Biochemist: The starting design is an 84-residue minibinder for the DNA-binding protein H-NS from Cupriavidus.

Target: MSESEAAKTAAVAWIREQIDRLGLTFDHLVEAGCFAESEESTDAEPAEPAAPEAPPVAAAPRVVYRNAMGQTWDGTGEYPDWLQRAVNAGQSIDFYRVD

Starting binder: SYARRYLYEKTVEVLSGIKGKVELLAKQFGLDFTDEIETMEDELRAIRSVYENGSDREFRNHVRHIIDVLKNMANRVEETLKAN

How does it sit?

Structural biologist: Binder helices 1 and 3 lie along a largely hydrophobic stretch of the target, including Ile19, Leu22, Phe26 and Phe35. Helices 2 and 3 also meet a second target patch, around Met69 and Arg85 to Phe95. All structures and binding effects here are computational predictions, with no experimental measurements behind them.

Biochemist: What happens with G17A, E36F and E38L in the binder?

Structural biologist: Gly17 grazes target Trp14, Glu36 rests on target Ala89, and Glu38 forms a salt bridge with target Arg85. Computed binding goes up sharply, making this the incumbent, the design that the next mutations build on. Ala17 packs on Trp14, Phe36 on Ala89 and Leu38 on Arg85. Added nonpolar contact probably outweighs the lost salt bridge, though no single mutation can be credited.

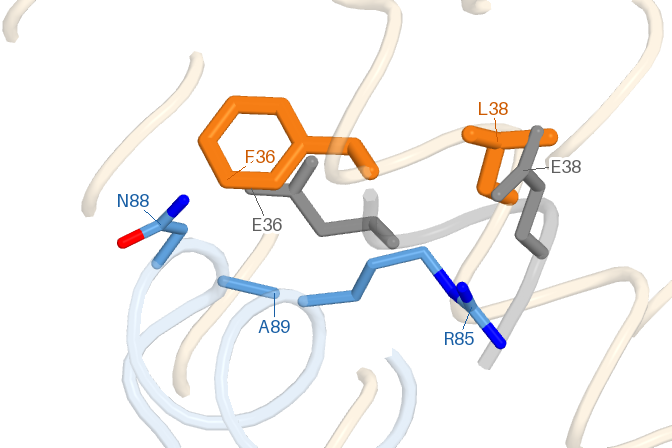
E36F and E38L near target Arg85, Asn88 and Ala89, with old side chains gray, new ones orange and target residues blue. These views use one predicted model apiece and draw its polar contacts as dashes; a bond that most other predictions lack is treated as absent in the text.

Biochemist: And R4A, L7R and N84L?

Structural biologist: Arg4 touches target Phe35, Leu7 nestles against target Phe26, Leu29 and Phe35, and Asn84 brushes target Lys8. The variant ranks lower. Leu84 packs on Lys8, but Ala4 loses contact and Arg7 keeps only Phe26. A charge probably suits that greasy cluster poorly.

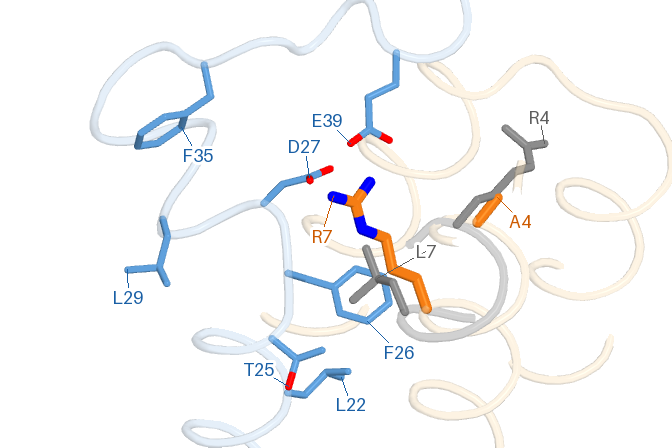
L7R and R4A beside target Phe26, Leu29 and Phe35.

Biochemist: What about K21M alone?

Structural biologist: Lys21 lies against target Trp14 and Ile15. Computed binding is essentially unchanged, so the incumbent stays. Methionine keeps those neighbours and adds target Ala11, suggesting that the lysine's charge is dispensable.

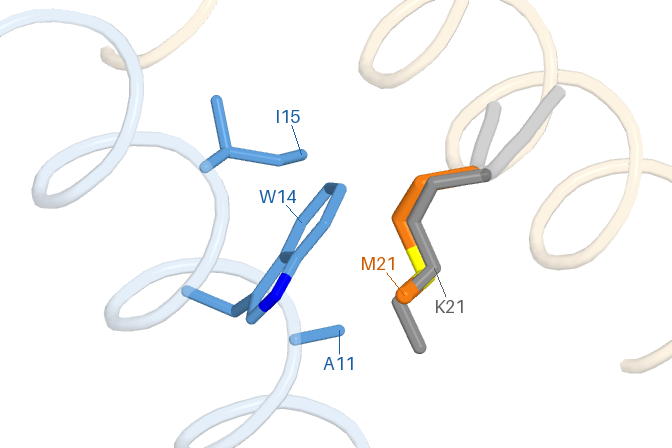
K21M with target Ala11, Trp14 and Ile15.

Biochemist: How do L7E, F36I and R57A fare?

Structural biologist: Leu7 sits in its hydrophobic cluster, Phe36 on target Ala89 and Arg57 on target Thr42. The modelled interaction gets weaker. Ile36 still touches Ala89, but Ala57 has no steady partner, and target Phe35 loses contact with binder Glu7, Asp56 and Phe59. Charge at position 7 is again a suspect.

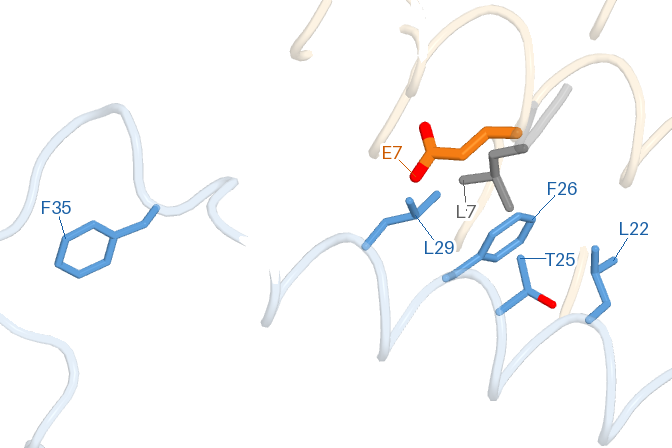
L7E near target Phe26, Leu29 and Phe35.

Biochemist: What comes of S49Y, H62Q and N75D?

Structural biologist: Ser49 skims target Ala68, His62 packs on target Phe95, and Asn75 hydrogen-bonds to target Arg16. The ranking holds about level. Tyr49 reaches target Met69 and Asp75 forms a salt bridge with Arg16, while Gln62 leaves Phe95. Gains and losses may cancel.

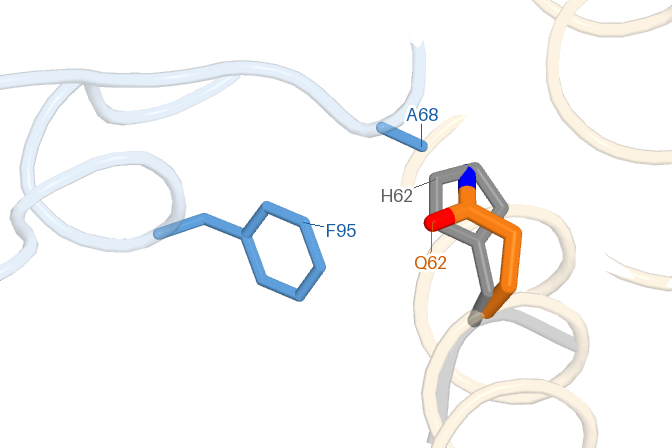
H62Q with target Ala68 and Phe95.

Biochemist: Next come D56T, R76Y and L81K.

Structural biologist: Asp56 touches target Phe35, close to the like-charged Glu37. Arg76 hydrogen-bonds to the backbone of target Asn88, and Leu81 holds target Lys8. The modelled interface deteriorates. Thr56 and Lys81 gain hydrogen bonds to target Glu39 and Thr9 respectively, but Tyr76 finds no steady partner, and binder Val14 and Ile18 lose packing. The new polar bonds apparently fail to compensate.

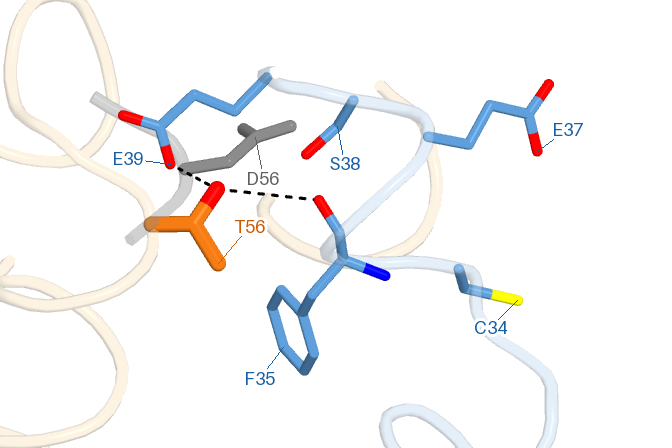
D56T beside target Phe35, Glu37 and Glu39.

Biochemist: Where do A3P, F36A and K71Q lead?

Structural biologist: The original residues touch target Cys34, Ala89 and Ile19, in that order. Computed binding goes down. Pro3 and Gln71 keep their partners, but Ala36 scarcely reaches Ala89, and binder Thr39 loses its hold nearby. Losing the phenyl ring is a plausible cause, though untested on its own.

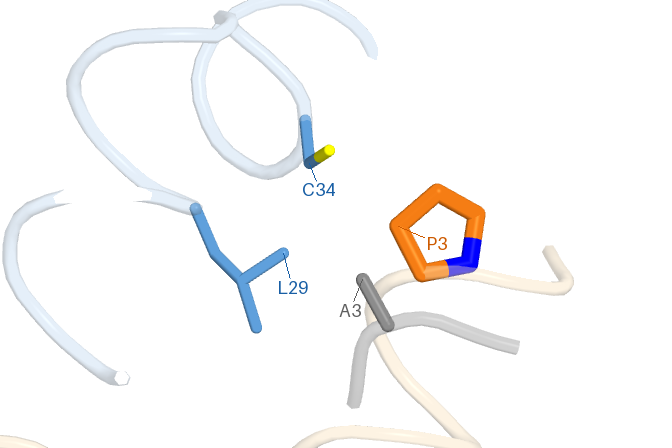
A3P near target Leu29 and Cys34.

Biochemist: Consider Y8F, H62Y and R76M.

Structural biologist: Tyr8 has no steady target contact, His62 leans on target Phe95, and Arg76 bonds to the target's Asn88 backbone. This combination ranks higher and becomes the incumbent. Phe8 remains off the interface, Tyr62 spans target Ala68 and Phe95, and Met76 covers target Ala89 and Gly90. Broader packing is the likely reason, with flexible methionine perhaps fitting where tyrosine did not.

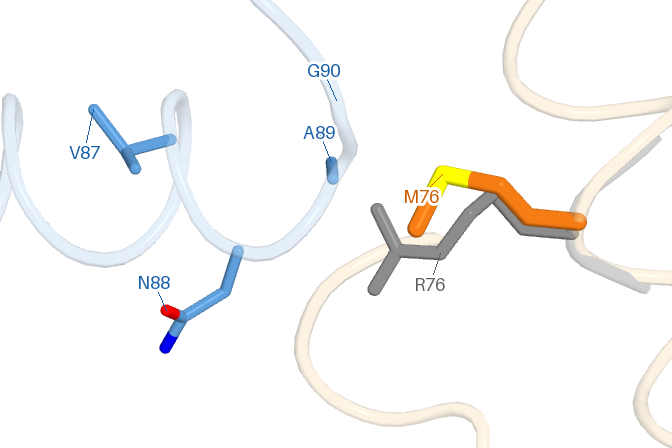
R76M against target Asn88, Ala89 and Gly90.

Biochemist: What do F29K, R45L and N72E do?

Structural biologist: Phe29 packs on target Lys8, Arg45 touches target Met69 near the like-charged Arg85, and Asn72 grazes target Gly90. The modelled interaction weakens. Leu45 keeps Met69, while Lys29 and Glu72 make only glancing contacts. Swapping a ring for a positive charge beside Lys8 may be the cost.

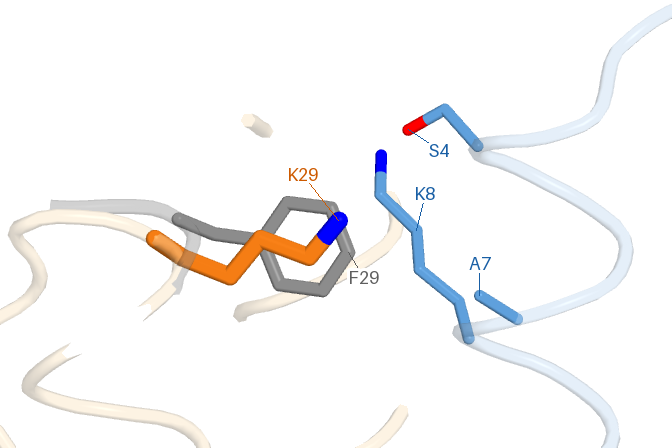
F29K near target Ser4, Ala7 and Lys8.

Biochemist: And D56Q by itself?

Structural biologist: Asp56 rests on target Phe35. Computed binding hardly moves. Gln56 keeps that contact and hydrogen-bonds to the backbone of target Cys34, while binder Arg4 slips off Phe35, perhaps an even trade.

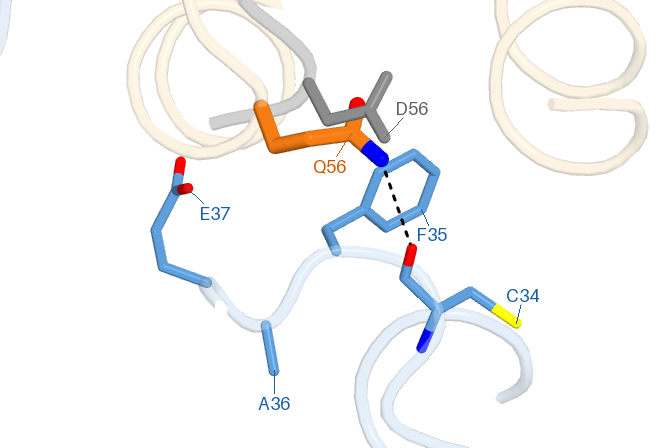
D56Q beside target Cys34 and Phe35.

Biochemist: Does K71R change anything?

Structural biologist: Lys71 lies on target Ile19. The variant ranks about the same. Arginine packs there too, so either long side chain seems to serve.

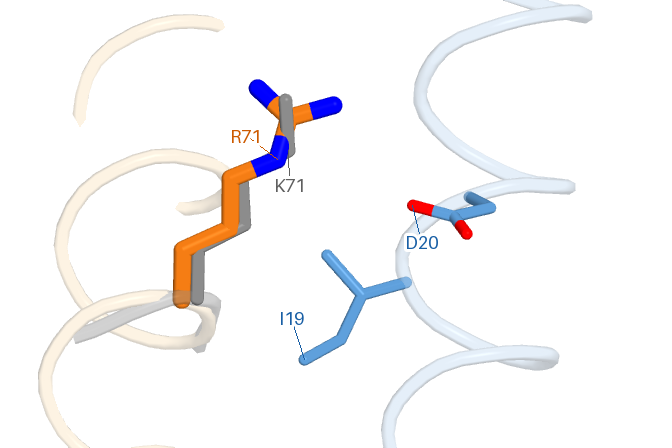
K71R with target Ile19 and Asp20.

Biochemist: What of the opposite swap, R60K?

Structural biologist: Arg60 stretches over target Phe26, Val30 and Phe35 and forms a salt bridge with Glu37. The modelled interaction is about as strong as before. Lysine retains the packing without the bridge, which therefore seems to add little.

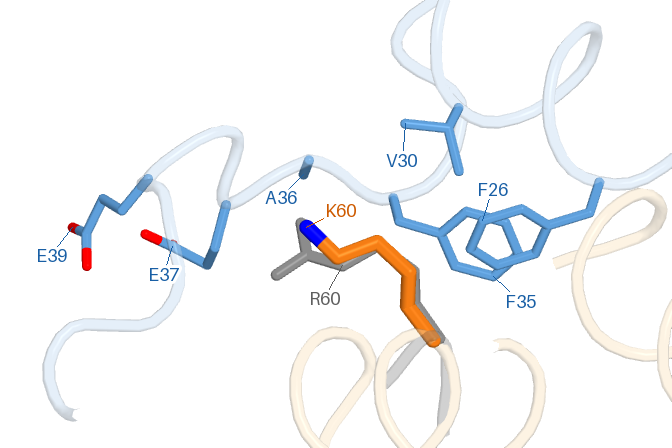
R60K among target Phe26, Val30, Phe35 and Glu37.

Biochemist: Take E9L, K10E and V12I.

Structural biologist: Glu9 and Val12 have no steady target contact, and Lys10 just brushes target Leu22. The ranking barely shifts. Glu10 packs on Leu22, but the others remain uninvolved, probably too far from the target to matter.

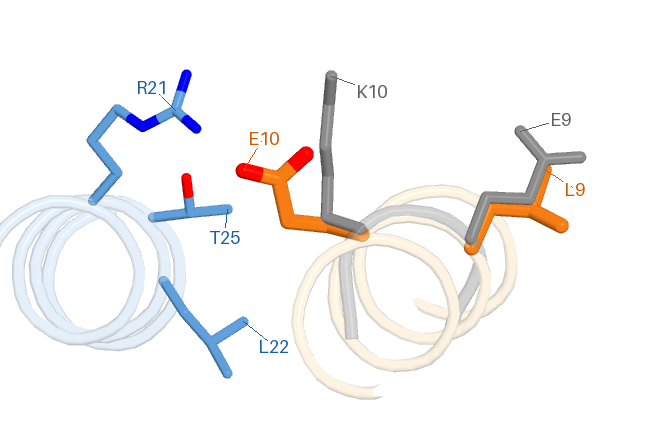
K10E and E9L with target Arg21, Leu22 and Thr25.

Biochemist: How does V69W turn out?

Structural biologist: Val69 touches target Gln91. The modelled interface improves greatly, and this becomes the incumbent. Trp69 packs on target Gly90 and Gln91 and hydrogen-bonds to the Ala89 backbone. Here one mutation earns the credit. Glycine leaves the backbone exposed, which probably suits a broad, flat ring that can also donate a hydrogen bond.

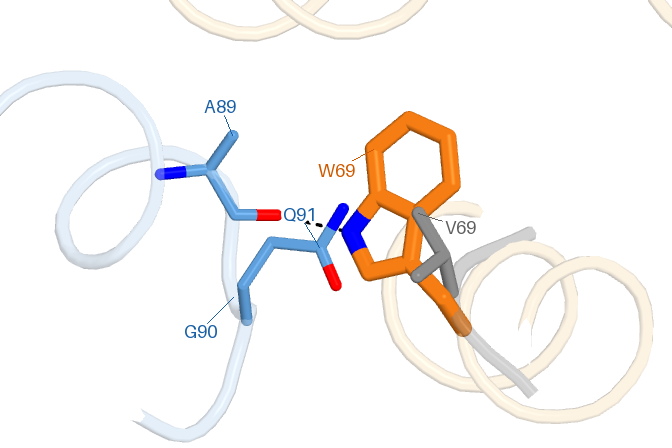
V69W against target Ala89, Gly90 and Gln91.

Biochemist: Then D35V, L38D and R64W?

Structural biologist: Asp35 hydrogen-bonds to target Asn88, Leu38 touches target Arg85, and Arg64 lies on target Phe26 with a salt bridge to Asp27. Computed binding stays about level. Val35 packs on Asn88 and Ala89, Asp38 loses contact, and Trp64 keeps Phe26. Those polar links and Leu38 look replaceable, unless the effects offset each other.

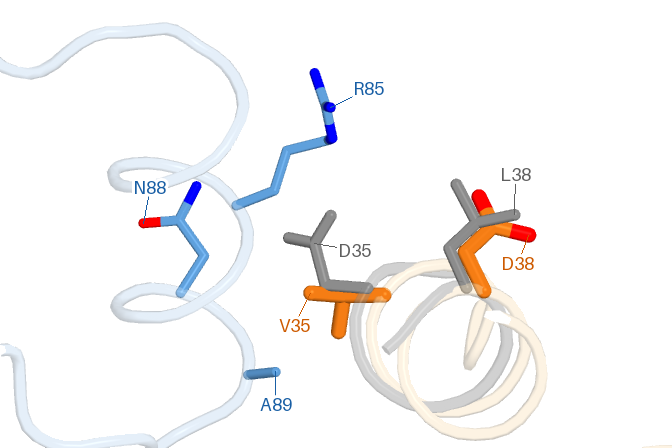
D35V and L38D near target Arg85, Asn88 and Ala89.

Biochemist: What follows from K21Q, E43R and E78Q?

Structural biologist: Lys21 packs on target Trp14 and Ile15, Glu43 hydrogen-bonds to target Gln91, and Glu78 forms a salt bridge with target Arg16. Computed binding goes down steeply. All three keep their partners, and Arg43 adds target Phe95, but the bridge becomes a hydrogen bond. Binder Trp69 also loses Gly90, and Thr39 loses Gln91. Either the lost charge pair or the disturbed loop could matter, though these shifts hardly explain so large a drop.

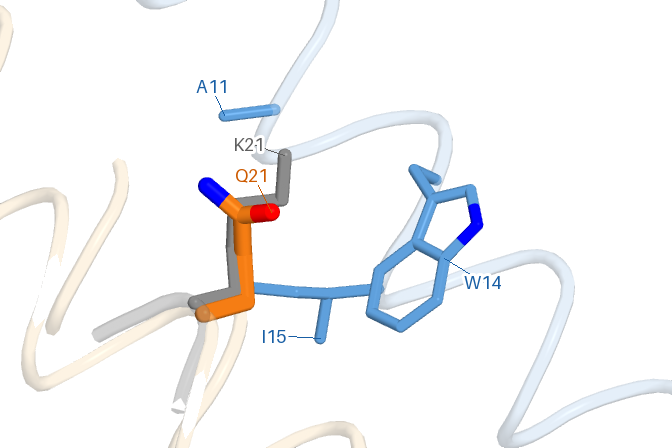
K21Q with target Ala11, Trp14 and Ile15.

Biochemist: And Y6F, L7I and L38Q?

Structural biologist: Tyr6 rests on target Thr25, Leu7 on target Phe26, Leu29 and Phe35, and Leu38 on target Arg85. The variant ranks about level with the incumbent. All those contacts survive, and Ile7 adds Thr25. Unlike the charged replacements, isoleucine seems to preserve the hydrophobic fit.

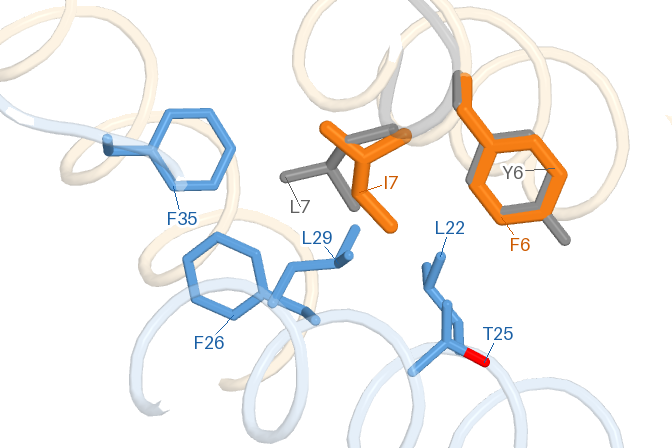
L7I and Y6F beside target Thr25, Phe26, Leu29 and Phe35.

Biochemist: Which design comes out on top?

Structural biologist: The one carrying Y8F, G17A, E36F, E38L, H62Y, V69W and R76M. It ranks far higher than the start, and its interface is predicted with confidence.

Final binder: SYARRYLFEKTVEVLSAIKGKVELLAKQFGLDFTDFILTMEDELRAIRSVYENGSDREFRNYVRHIIDWLKNMANMVEETLKAN

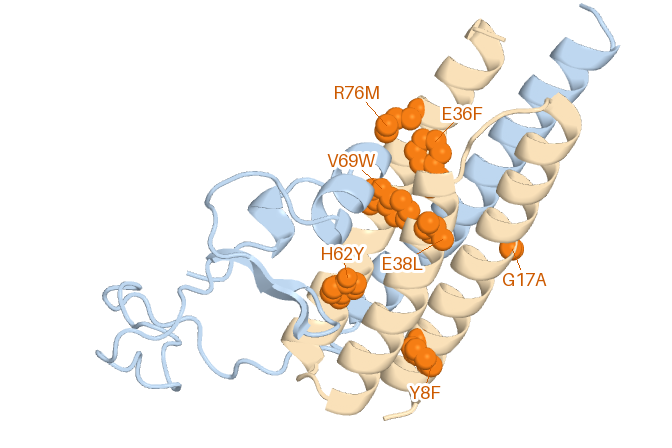
The final complex, with the target pale blue, the binder pale orange and side chains that differ from the start as orange spheres.

Biochemist: So what does this target want from a binder?

Structural biologist: The predictions favor close packing on both patches. The clearest preference is tryptophan at binder position 69, over the target's Ala89 to Gln91. Around it, Phe36, Tyr62 and Met76 suggest large, uncharged side chains, although each arrived alongside other mutations.

On the other patch, they favor leucine or isoleucine at binder position 7, facing target Phe26, Leu29 and Phe35. Binder Val14, Ile18, Phe59, Val63, Ile67 and Leu70 supply further hydrophobic contact but were never varied. Long side chains serve at 21, 60 and 71, while 38 and 56 allow some latitude.

On the evidence of combined mutations, they disfavor charge at binder position 7, lysine at 29 and smaller residues at 36, and suggest keeping Glu43 and Glu78 opposite target Gln91 and Arg16. An extra hydrogen bond or salt bridge is no guarantee of stronger predicted binding.